Sequence changes in a minibinder against interleukin-1

The target was interleukin-1 from Metatheria (marsupials).

Target sequence: MDSEKSKQLSRDIVSIIHLKDTNQQVLILQDNILIASPHSDYVTPVTFASLPCRDIENLAIDKGSPIYLGIDGKELCLCCEESEGEPTLKLKEKNVWKLYQSKDAEKPFVFYQDQNGSMSSLESAAYPGWFICTSSERNRPLRMTQQKEPNCNTSFYLSQ

Starting binder sequence: PTLDELIELTTGQTELFIYNAALLRDKGGELSEDTKRKIRNKMPMYGDEIEKLIRAIIKKLNQ

Predicted complex (target, then binder):
């Protein structure tokens, strides 16, 4: 097996996932903000590196699988932290492999993936009850929500 | 990934699987049915990842 195939296999083995919402929106990266946008030939969706959080003794056992989510090919990870008094989704400069290797969870970077069939929800570990969501309106930022709203989609298809 | 990375990933997924299995064995009588169901639902995800990683290790060792 040549060197280039070995490098490609390495990327494929780290859980690289595609994320779509229930309205077939994909995520694109614009100015360090994730925007949910309808899929088209002119849109290049971001992919994520998903790695488990191994500090499960300090995490909820009655929720989904605790994971870290990094932007594939970049040193950016999804993070839920307080901004202006409210939990807010941000991309922070962070190496997802370093998060995985750490003994202690960095809870702002941890999301519980609760899979039900082919769909999953993503709940913040740092802010229980807050979920990643997309708007039904096109081209809006990915955000956090605490309430089910008619224009807020908290179910995602995560596929390899 | 390197062989070392594959082994580390496999170790992590195995730890997660075993932890959840041990919870059900040791504390199943104390946990609600909803909690037990959520724990059981996570285990196939870890199992699937462990299988993929073991196959990748075997493939890497045959290079």
């Amino acid at each position: 097996m040549d060197s280039e195939k070995s490098k490609q296999l390495s990327r494929d083995i780290v859980s690289i996932i595609h994320l779509k919402d229930t309205n077939q929106q994909v995520l694109i990266l614009q100015d360090n903000i994730l925007i949910a946008s309808p899929h088209s030939d002119y849109v290049t969706p971001v992919t994520f590196a998903s790695l488990p959080c191994r500090d499960i003794e300090n995490l909820a056992i009655d929720k989904g699988s605790p994971i870290y989510l990094g932007i594939d090919g970049k040193e950016l990870c999804l993070c839920c932290e307080e901004s202006e008094g409210e939990p807010t989704l941000k991309l922070k400069e962070k190496n997802v492999w370093k998060l995985y290797q750490s003994k202690d969870a960095e809870k702002p970077f941890v999301f519980y993936q609760d899979q039900n069939g082919s769909m999953s929800s993503l709940e913040s570990a740092a802010y229980p009850g807050w979920f990643i969501c997309t708007s039904s309106e096109r081209n809006r930022p990915l955000r956090m929500t605490q309430q089910k709203e008619p224009n807020c989609n908290t179910s995602f298809y995560l596929s390899q | 990934p390197t062989l070392d990375e594959l082994i580390e990933l496999t170790t992590g997924q195995t730890e997660l699987f075993i932890y959840n299995a041990a919870l059900l064995r040791d504390k199943g009588g104390e946990l609600s049915e909803d909690t037990k169901r959520k724990i059981r639902n996570k285990m196939p995800m870890y199992g699937d990842e462990i299988e993929k990683l073991i196959r990748a290790i075997i493939k890497k060792l045959n290079q």

All structures and changes in binding were predicted computationally, and none was confirmed by experiment.

Benchmarked against the starting binder, the T10L variant ranked higher for predicted binding and became the parent sequence, the basis for subsequent changes and comparisons. Neither threonine nor leucine at this helix 1 position made steady contact with the target, but the backbone of binder G12 gained a hydrogen bond to target Y100. The benefit was therefore probably indirect, perhaps reflecting leucine's greater preference for a helix.

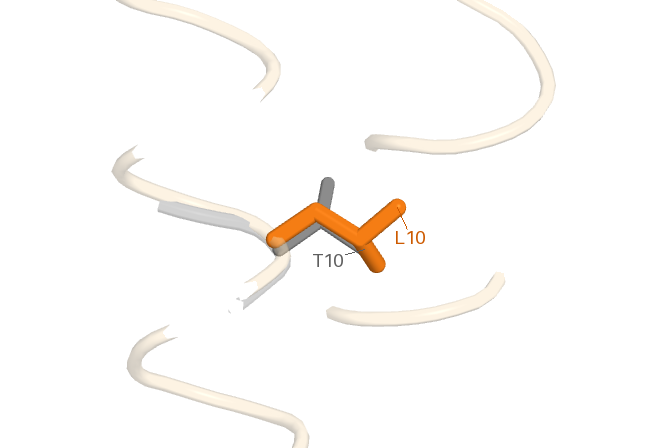
T10L, with the old side chain in gray and the new one in orange; target residues, blue in other close-ups, are too distant to appear. The close-ups each come from a single predicted structure, whose polar contacts are dashed; the text follows the consensus of the predictions, so the two can differ.

With L9P, Y19I and K42A, predicted affinity fell sharply. The binder shifted, and in helix 1 position 9 traded target W97 for R54 and lost its backbone hydrogen bond to Y100, while position 19 left target I56 and E57. In helix 2, alanine could not replace lysine's hydrogen bonds to the target backbone at I61 and K63. Proline may also have distorted helix 1, but the effects could not be separated.

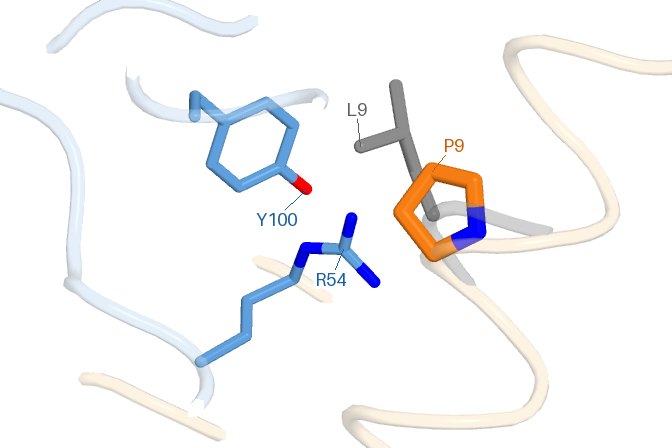
L9P near target R54 and Y100, with the old binder superimposed on the new pose.

T35F amounted to a large downgrade in predicted binding. Like threonine, phenylalanine at this helix 2 position rested against target I61 and D62. New contacts appeared elsewhere, but binder E8 lost its hydrogen bonds to target Y100 and Q101, and binder G12 lost its bond to Y100. Accommodating the bulky ring may have come at the expense of helix 1.

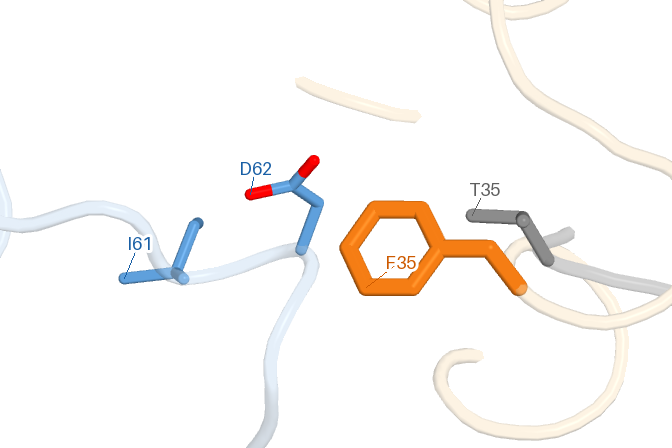
T35F beside target I61 and D62, with the old binder superimposed on the new pose.

Once L31V was introduced, the design was predicted to bind much more weakly, and it could not be placed reliably on the target. The original loop leucine only grazed target I61, so its contacts did not explain a loss of this size.

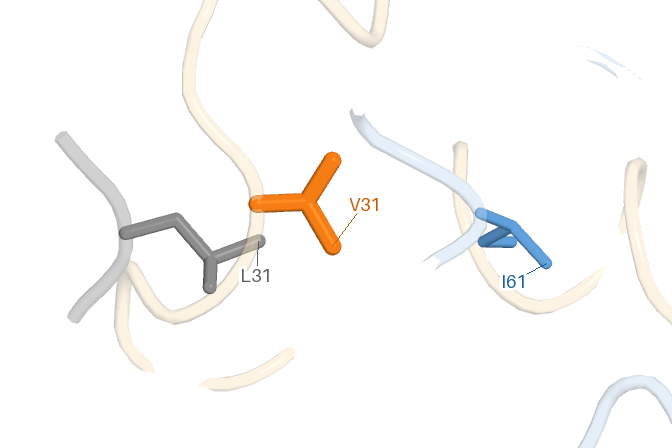
L31V beside target I61.

Compared with the parent sequence, the variant carrying P1L, L9V and K42N ranked far lower for predicted binding. The binder's first residue moved from target L9 and S10 to W97, while binder V9 kept the contacts leucine had made. Binder N42 hydrogen-bonded to the backbone of target S65, whereas lysine had reached I61 and K63. The shorter reach may have contributed, as may the loss of contact between binder E8 and target Q101.

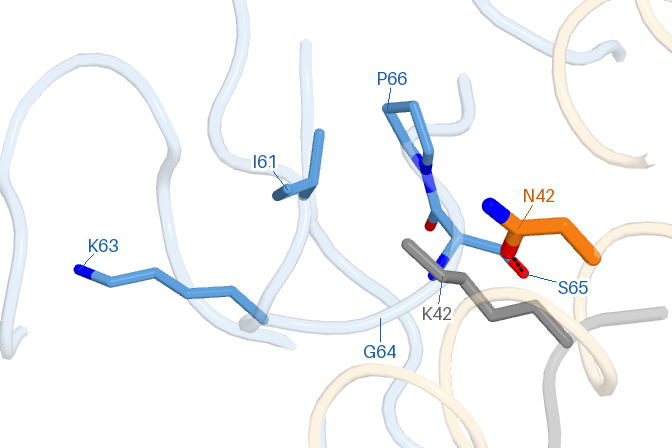
K42N among target I61, K63, G64, S65 and P66.

With E5K and K38E, computed affinity dropped steeply, and no dependable binding pose emerged. In the parent sequence, E5 in helix 1 lay against target W97, and K38 in helix 2 touched target D62 and formed a salt bridge with D114. A glutamate near these acidic residues would probably be repelled, although neither charge reversal was tested alone.

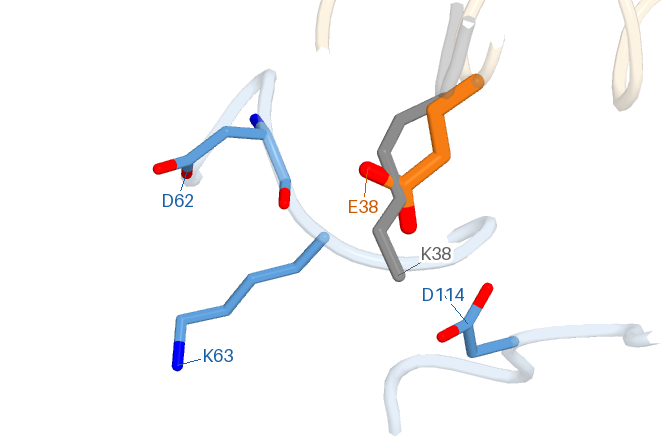
K38E near target D62, K63 and D114, with the variant superimposed on the earlier pose.

Together, A22N and K52R were an upgrade to predicted binding, and both joined T10L in the parent sequence. Position 22 in helix 1 had no stable target contact before or after. In helix 2, K52 had only brushed target I13 and Q160, whereas arginine packed against I13 and hydrogen-bonded to the target backbone at D12 and I13. Its guanidinium group suits backbone carbonyls, making it a plausible but unproven source of the gain.

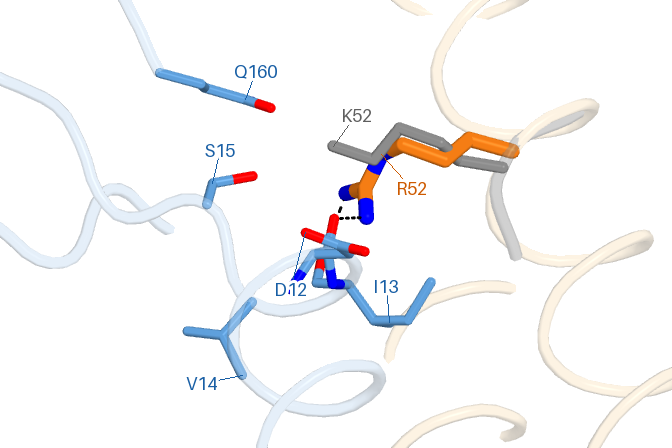
K52R with target D12, I13, V14, S15 and Q160.

Once D48E was introduced, modelled binding became neither appreciably tighter nor weaker, and the change was not kept. Neither residue at this helix 2 position engaged the target steadily, and the charge was conserved, which probably explains the indifference.

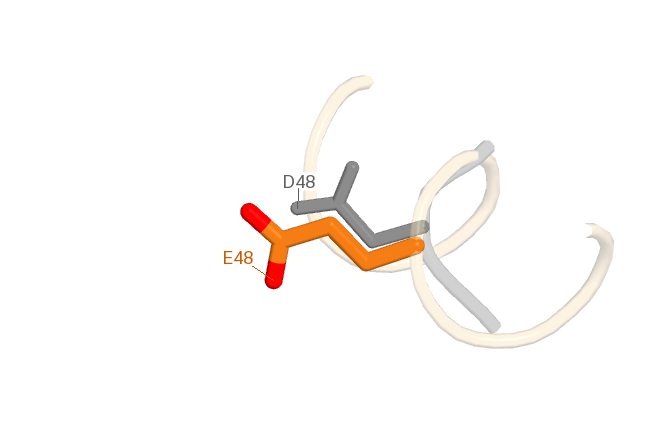
D48E, with no target residue near enough to be drawn.

Against the parent sequence, the variant with L9I and K38R ranked much lower for predicted binding. Its placement on the target was uncertain. Binder L9 had nestled against target I13, W97 and Y100, and binder K38 had paired with target D114. The changes preserved hydrophobicity and charge, respectively, suggesting that side-chain shape mattered at one or both positions.

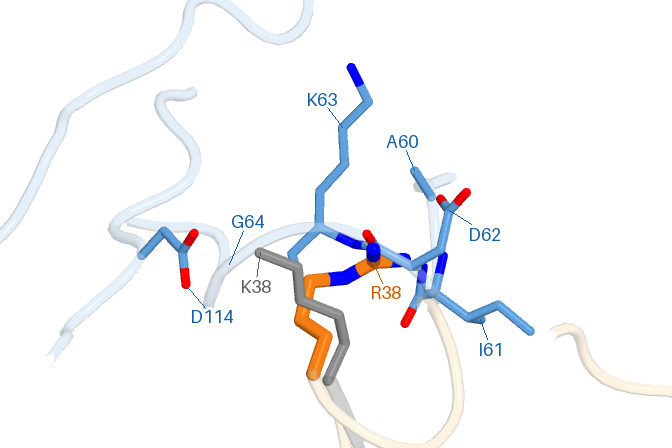
K38R near target A60 to G64 and D114, with the variant superimposed on the earlier pose.

With E8W, L23F and L31I, predicted affinity fell markedly, and the complex could not be modelled with confidence. E8 in helix 1 had formed a salt bridge with target R54, hydrogen-bonded to Y100 and Q101, and touched W97. Binder L23 had leaned on target I61, which binder L31 only skimmed. Tryptophan could not supply the salt bridge, but the changes near I61 may also have been costly.

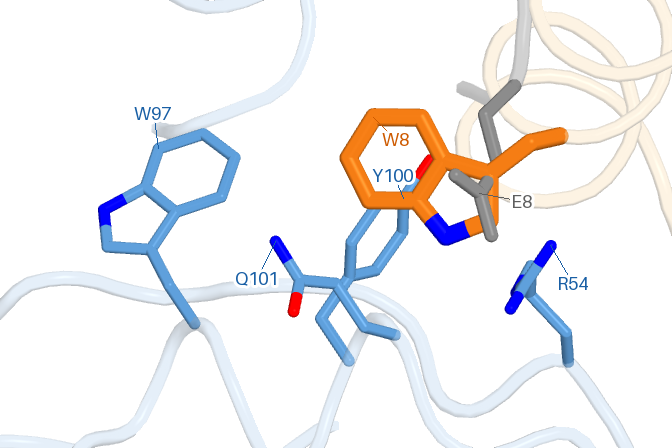
E8W with target R54, W97, Y100 and Q101.

E49Q represented a major downgrade in the computed binding of this parent sequence. The helix 2 glutamate had made only marginal contact with target S15 and Q160, while glutamine hydrogen-bonded to the backbone of target I13. Binder R37 and N41 gained contacts with target D114 and Q115, respectively, but binder T35 and K42 lost theirs with target I61. This mixed exchange did not clearly explain the decline.

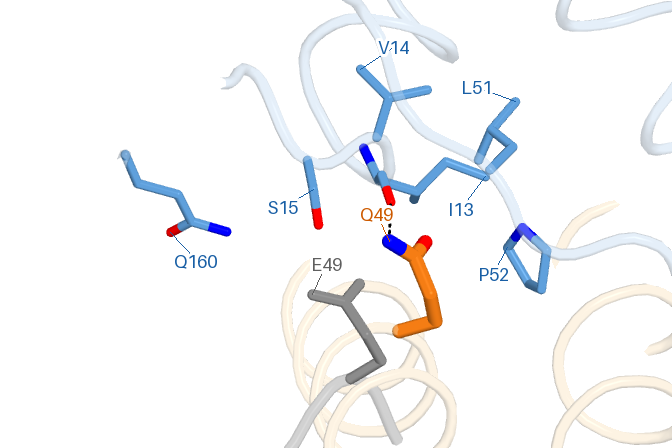
E49Q with target I13, V14, S15, L51, P52 and Q160.

Once P1L, Y19V and R52W were introduced, the design became a weaker predicted binder. Tryptophan lost arginine's hydrogen bonds to the target backbone at D12 and I13, and binder L1 lost proline's packing against target L9 and I13. Binder V19 still touched target I56 and E57. The pose shifted, and binder E8 lost its hydrogen bonds to target Y100 and Q101, leaving several possible causes.

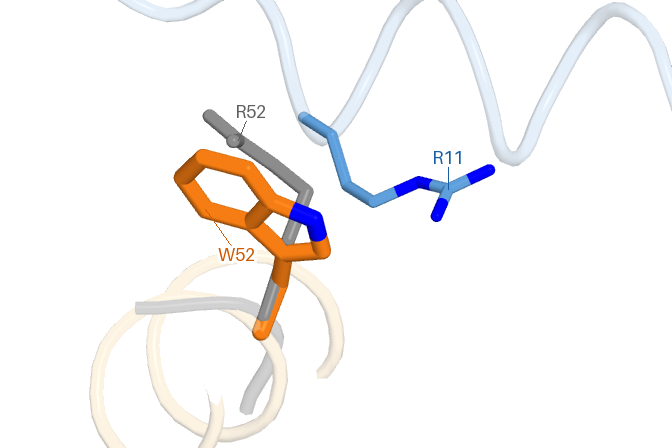
R52W near target R11, with the old binder superimposed on the new pose.

Relative to the parent sequence, the variant combining E5P, L6H and E8K ranked far lower for predicted binding. No reliable pose was found. In helix 1, E5 had contacted target W97, L6 had contacted target I13, and E8 had paired with target R54. Proline could have disturbed the helix, histidine reduced the hydrophobic packing, and lysine repelled R54.

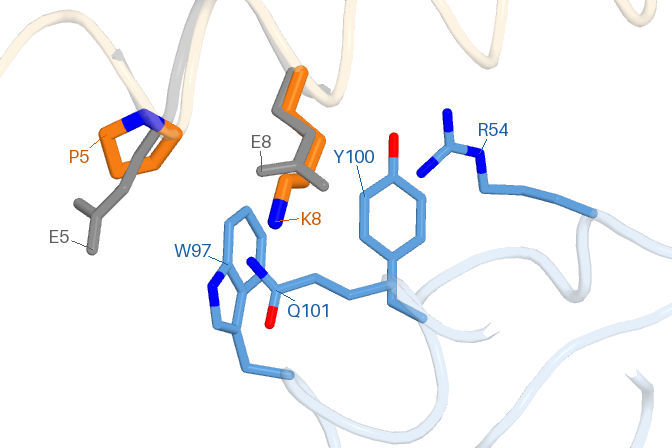
E8K and E5P near target R54, W97, Y100 and Q101, with the variant superimposed on the earlier pose.

With E8M and Y19I, expected affinity declined greatly, and the binder's position was unresolved. Methionine lacked the charge that binder E8 had offered target R54, and isoleucine lacked the broad ring that binder Y19 had laid against target I56 and E57. Either loss could have been responsible.

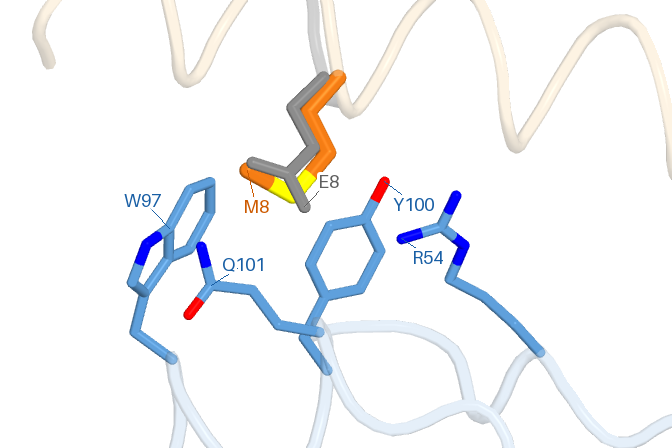
E8M near target R54, W97, Y100 and Q101, with the variant superimposed on the earlier pose.

E8W alone was a severe downgrade to predicted binding and gave no trustworthy pose. This change was thus sufficient for a large loss without L23F or L31I. The site formed by target R54, W97, Y100 and Q101 apparently favored glutamate's charge and hydrogen bonding over a bulky ring, despite its own aromatic residues.

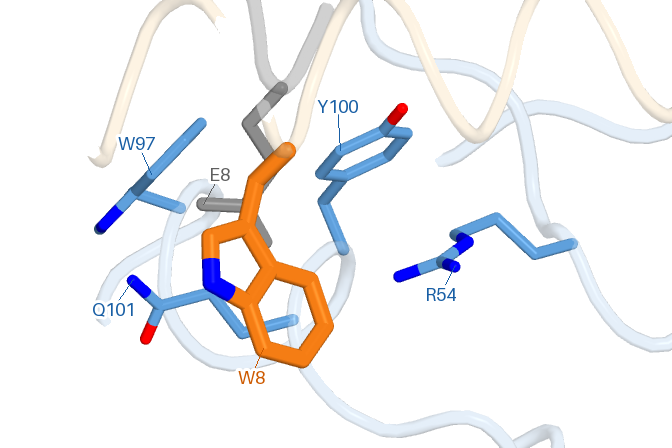
E8W beside target R54, W97, Y100 and Q101.

Once T11K and E15F were introduced in helix 1, modelled binding became far weaker, with no well-defined complex. Binder T11 had lightly touched target R54, and binder E15 had formed a salt bridge with it. Adding a positive charge and removing a negative one beside this arginine probably made the local electrostatics less favorable.

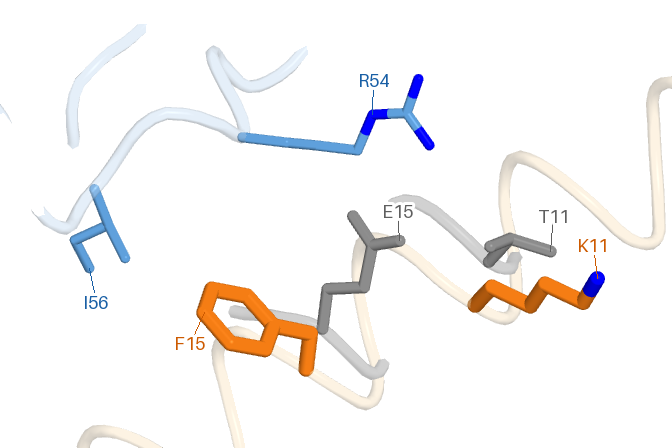
E15F and T11K with target R54 and I56.

Benchmarked against the parent sequence, the variant with T14I, N41D and R52K ranked much lower for predicted binding. It could not be positioned confidently. Of the replaced binder residues, only R52 had held steady contacts, with target D12 and I13. However, earlier designs had adopted a pose with lysine there, so those contacts did not fully account for the result.

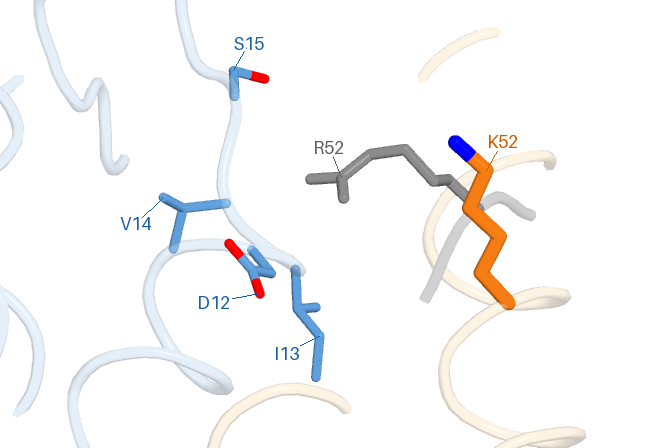
R52K with target D12, I13, V14 and S15.

With L16N, predicted affinity rose substantially, and the change entered the parent sequence. Leucine in helix 1 had packed against target P52 and I56. Asparagine kept the I56 contact and hydrogen-bonded to the backbone of target R54, which leucine's side chain could not do. The pose shifted: binder E5 exchanged target W97 for a hydrogen bond to Q101, and binder E8 gained a salt bridge with target K103 while losing its backbone bond to Y100. The small polar side chain may have allowed a better fit across the interface.

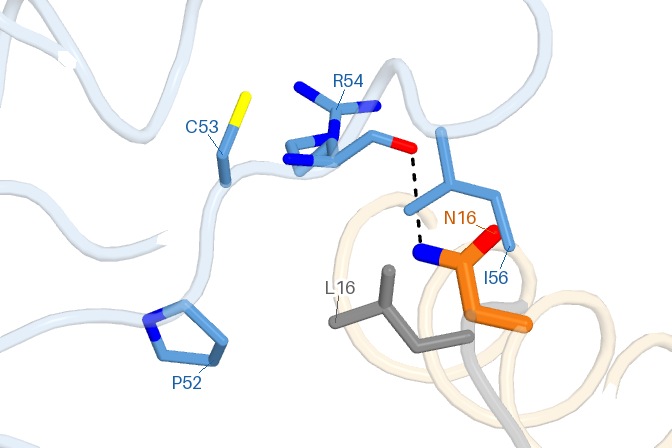
L16N with target P52, C53, R54 and I56.

G12S, Q13N and E49Q together were an upgrade to predicted binding and were retained. In helix 1, S12 supplied a hydrogen bond to target R54 where glycine had made no steady contact, although binder E8 lost its salt bridge to that residue. Binder N13 kept glutamine's hydrogen bond to target Y100 but not that to the P52 backbone. Binder Q49 preserved glutamate's contacts with target P52 and Y100 and added a hydrogen bond to the I13 backbone. Since E49Q alone had been strongly unfavorable earlier, either the new pose suited it or the accompanying changes outweighed its cost.

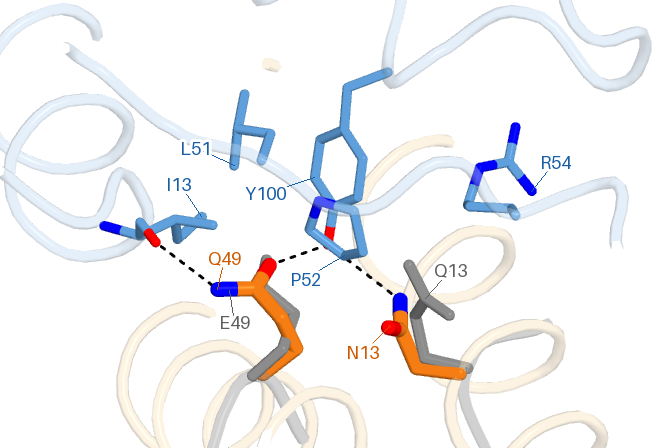
E49Q and Q13N with target I13, L51, P52, R54 and Y100.

The best design carried T10L, G12S, Q13N, L16N, A22N, E49Q and K52R. It ranked far above the starting binder for predicted binding, and its interface was modelled with confidence.

Final binder sequence: PTLDELIELLTSNTENFIYNANLLRDKGGELSEDTKRKIRNKMPMYGDQIERLIRAIIKKLNQ

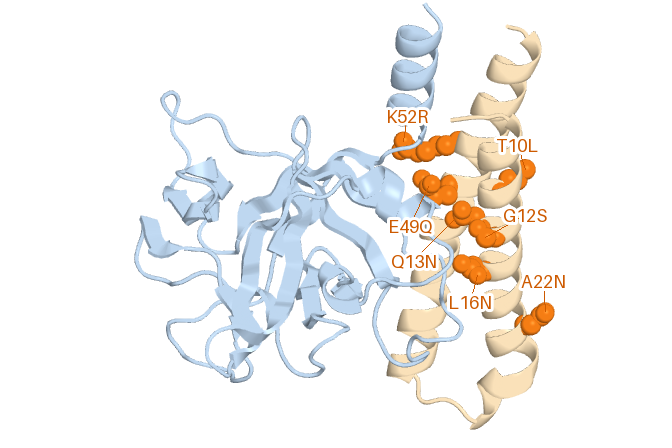
The final complex, with the target in pale blue, the binder in pale orange and side chains that differ from the start as orange spheres.

Overall, the predictions favored a helix 1 that combined hydrophobic packing with well-placed polar groups. Binder L9 covered target W97 and Y100, while binder Y19 and L23 met target I56 and I61. Asparagine at position 16, bonded to the target R54 backbone, gave the largest gain from a single change, and small polar residues at positions 12 and 13 were favored as part of a combination. Position 8 favored glutamate, which paired with target R54 or K103 depending on the design, and every variant that replaced it fared much worse.

On helix 2, the predictions favored long basic side chains: R37 and K38 near target D114 and D62, K42 reaching the target backbone at I61 and K63, and R52 reaching it around D12 to V14. This evidence came from contacts and combined changes, and glutamine at position 49 was accepted only in the later combination. The predictions argued against tryptophan at binder position 8, phenylalanine at 35 and valine at 31. Less directly, they disfavored proline within helix 1, added positive charge beside target R54 and negative charge facing target D62 and D114.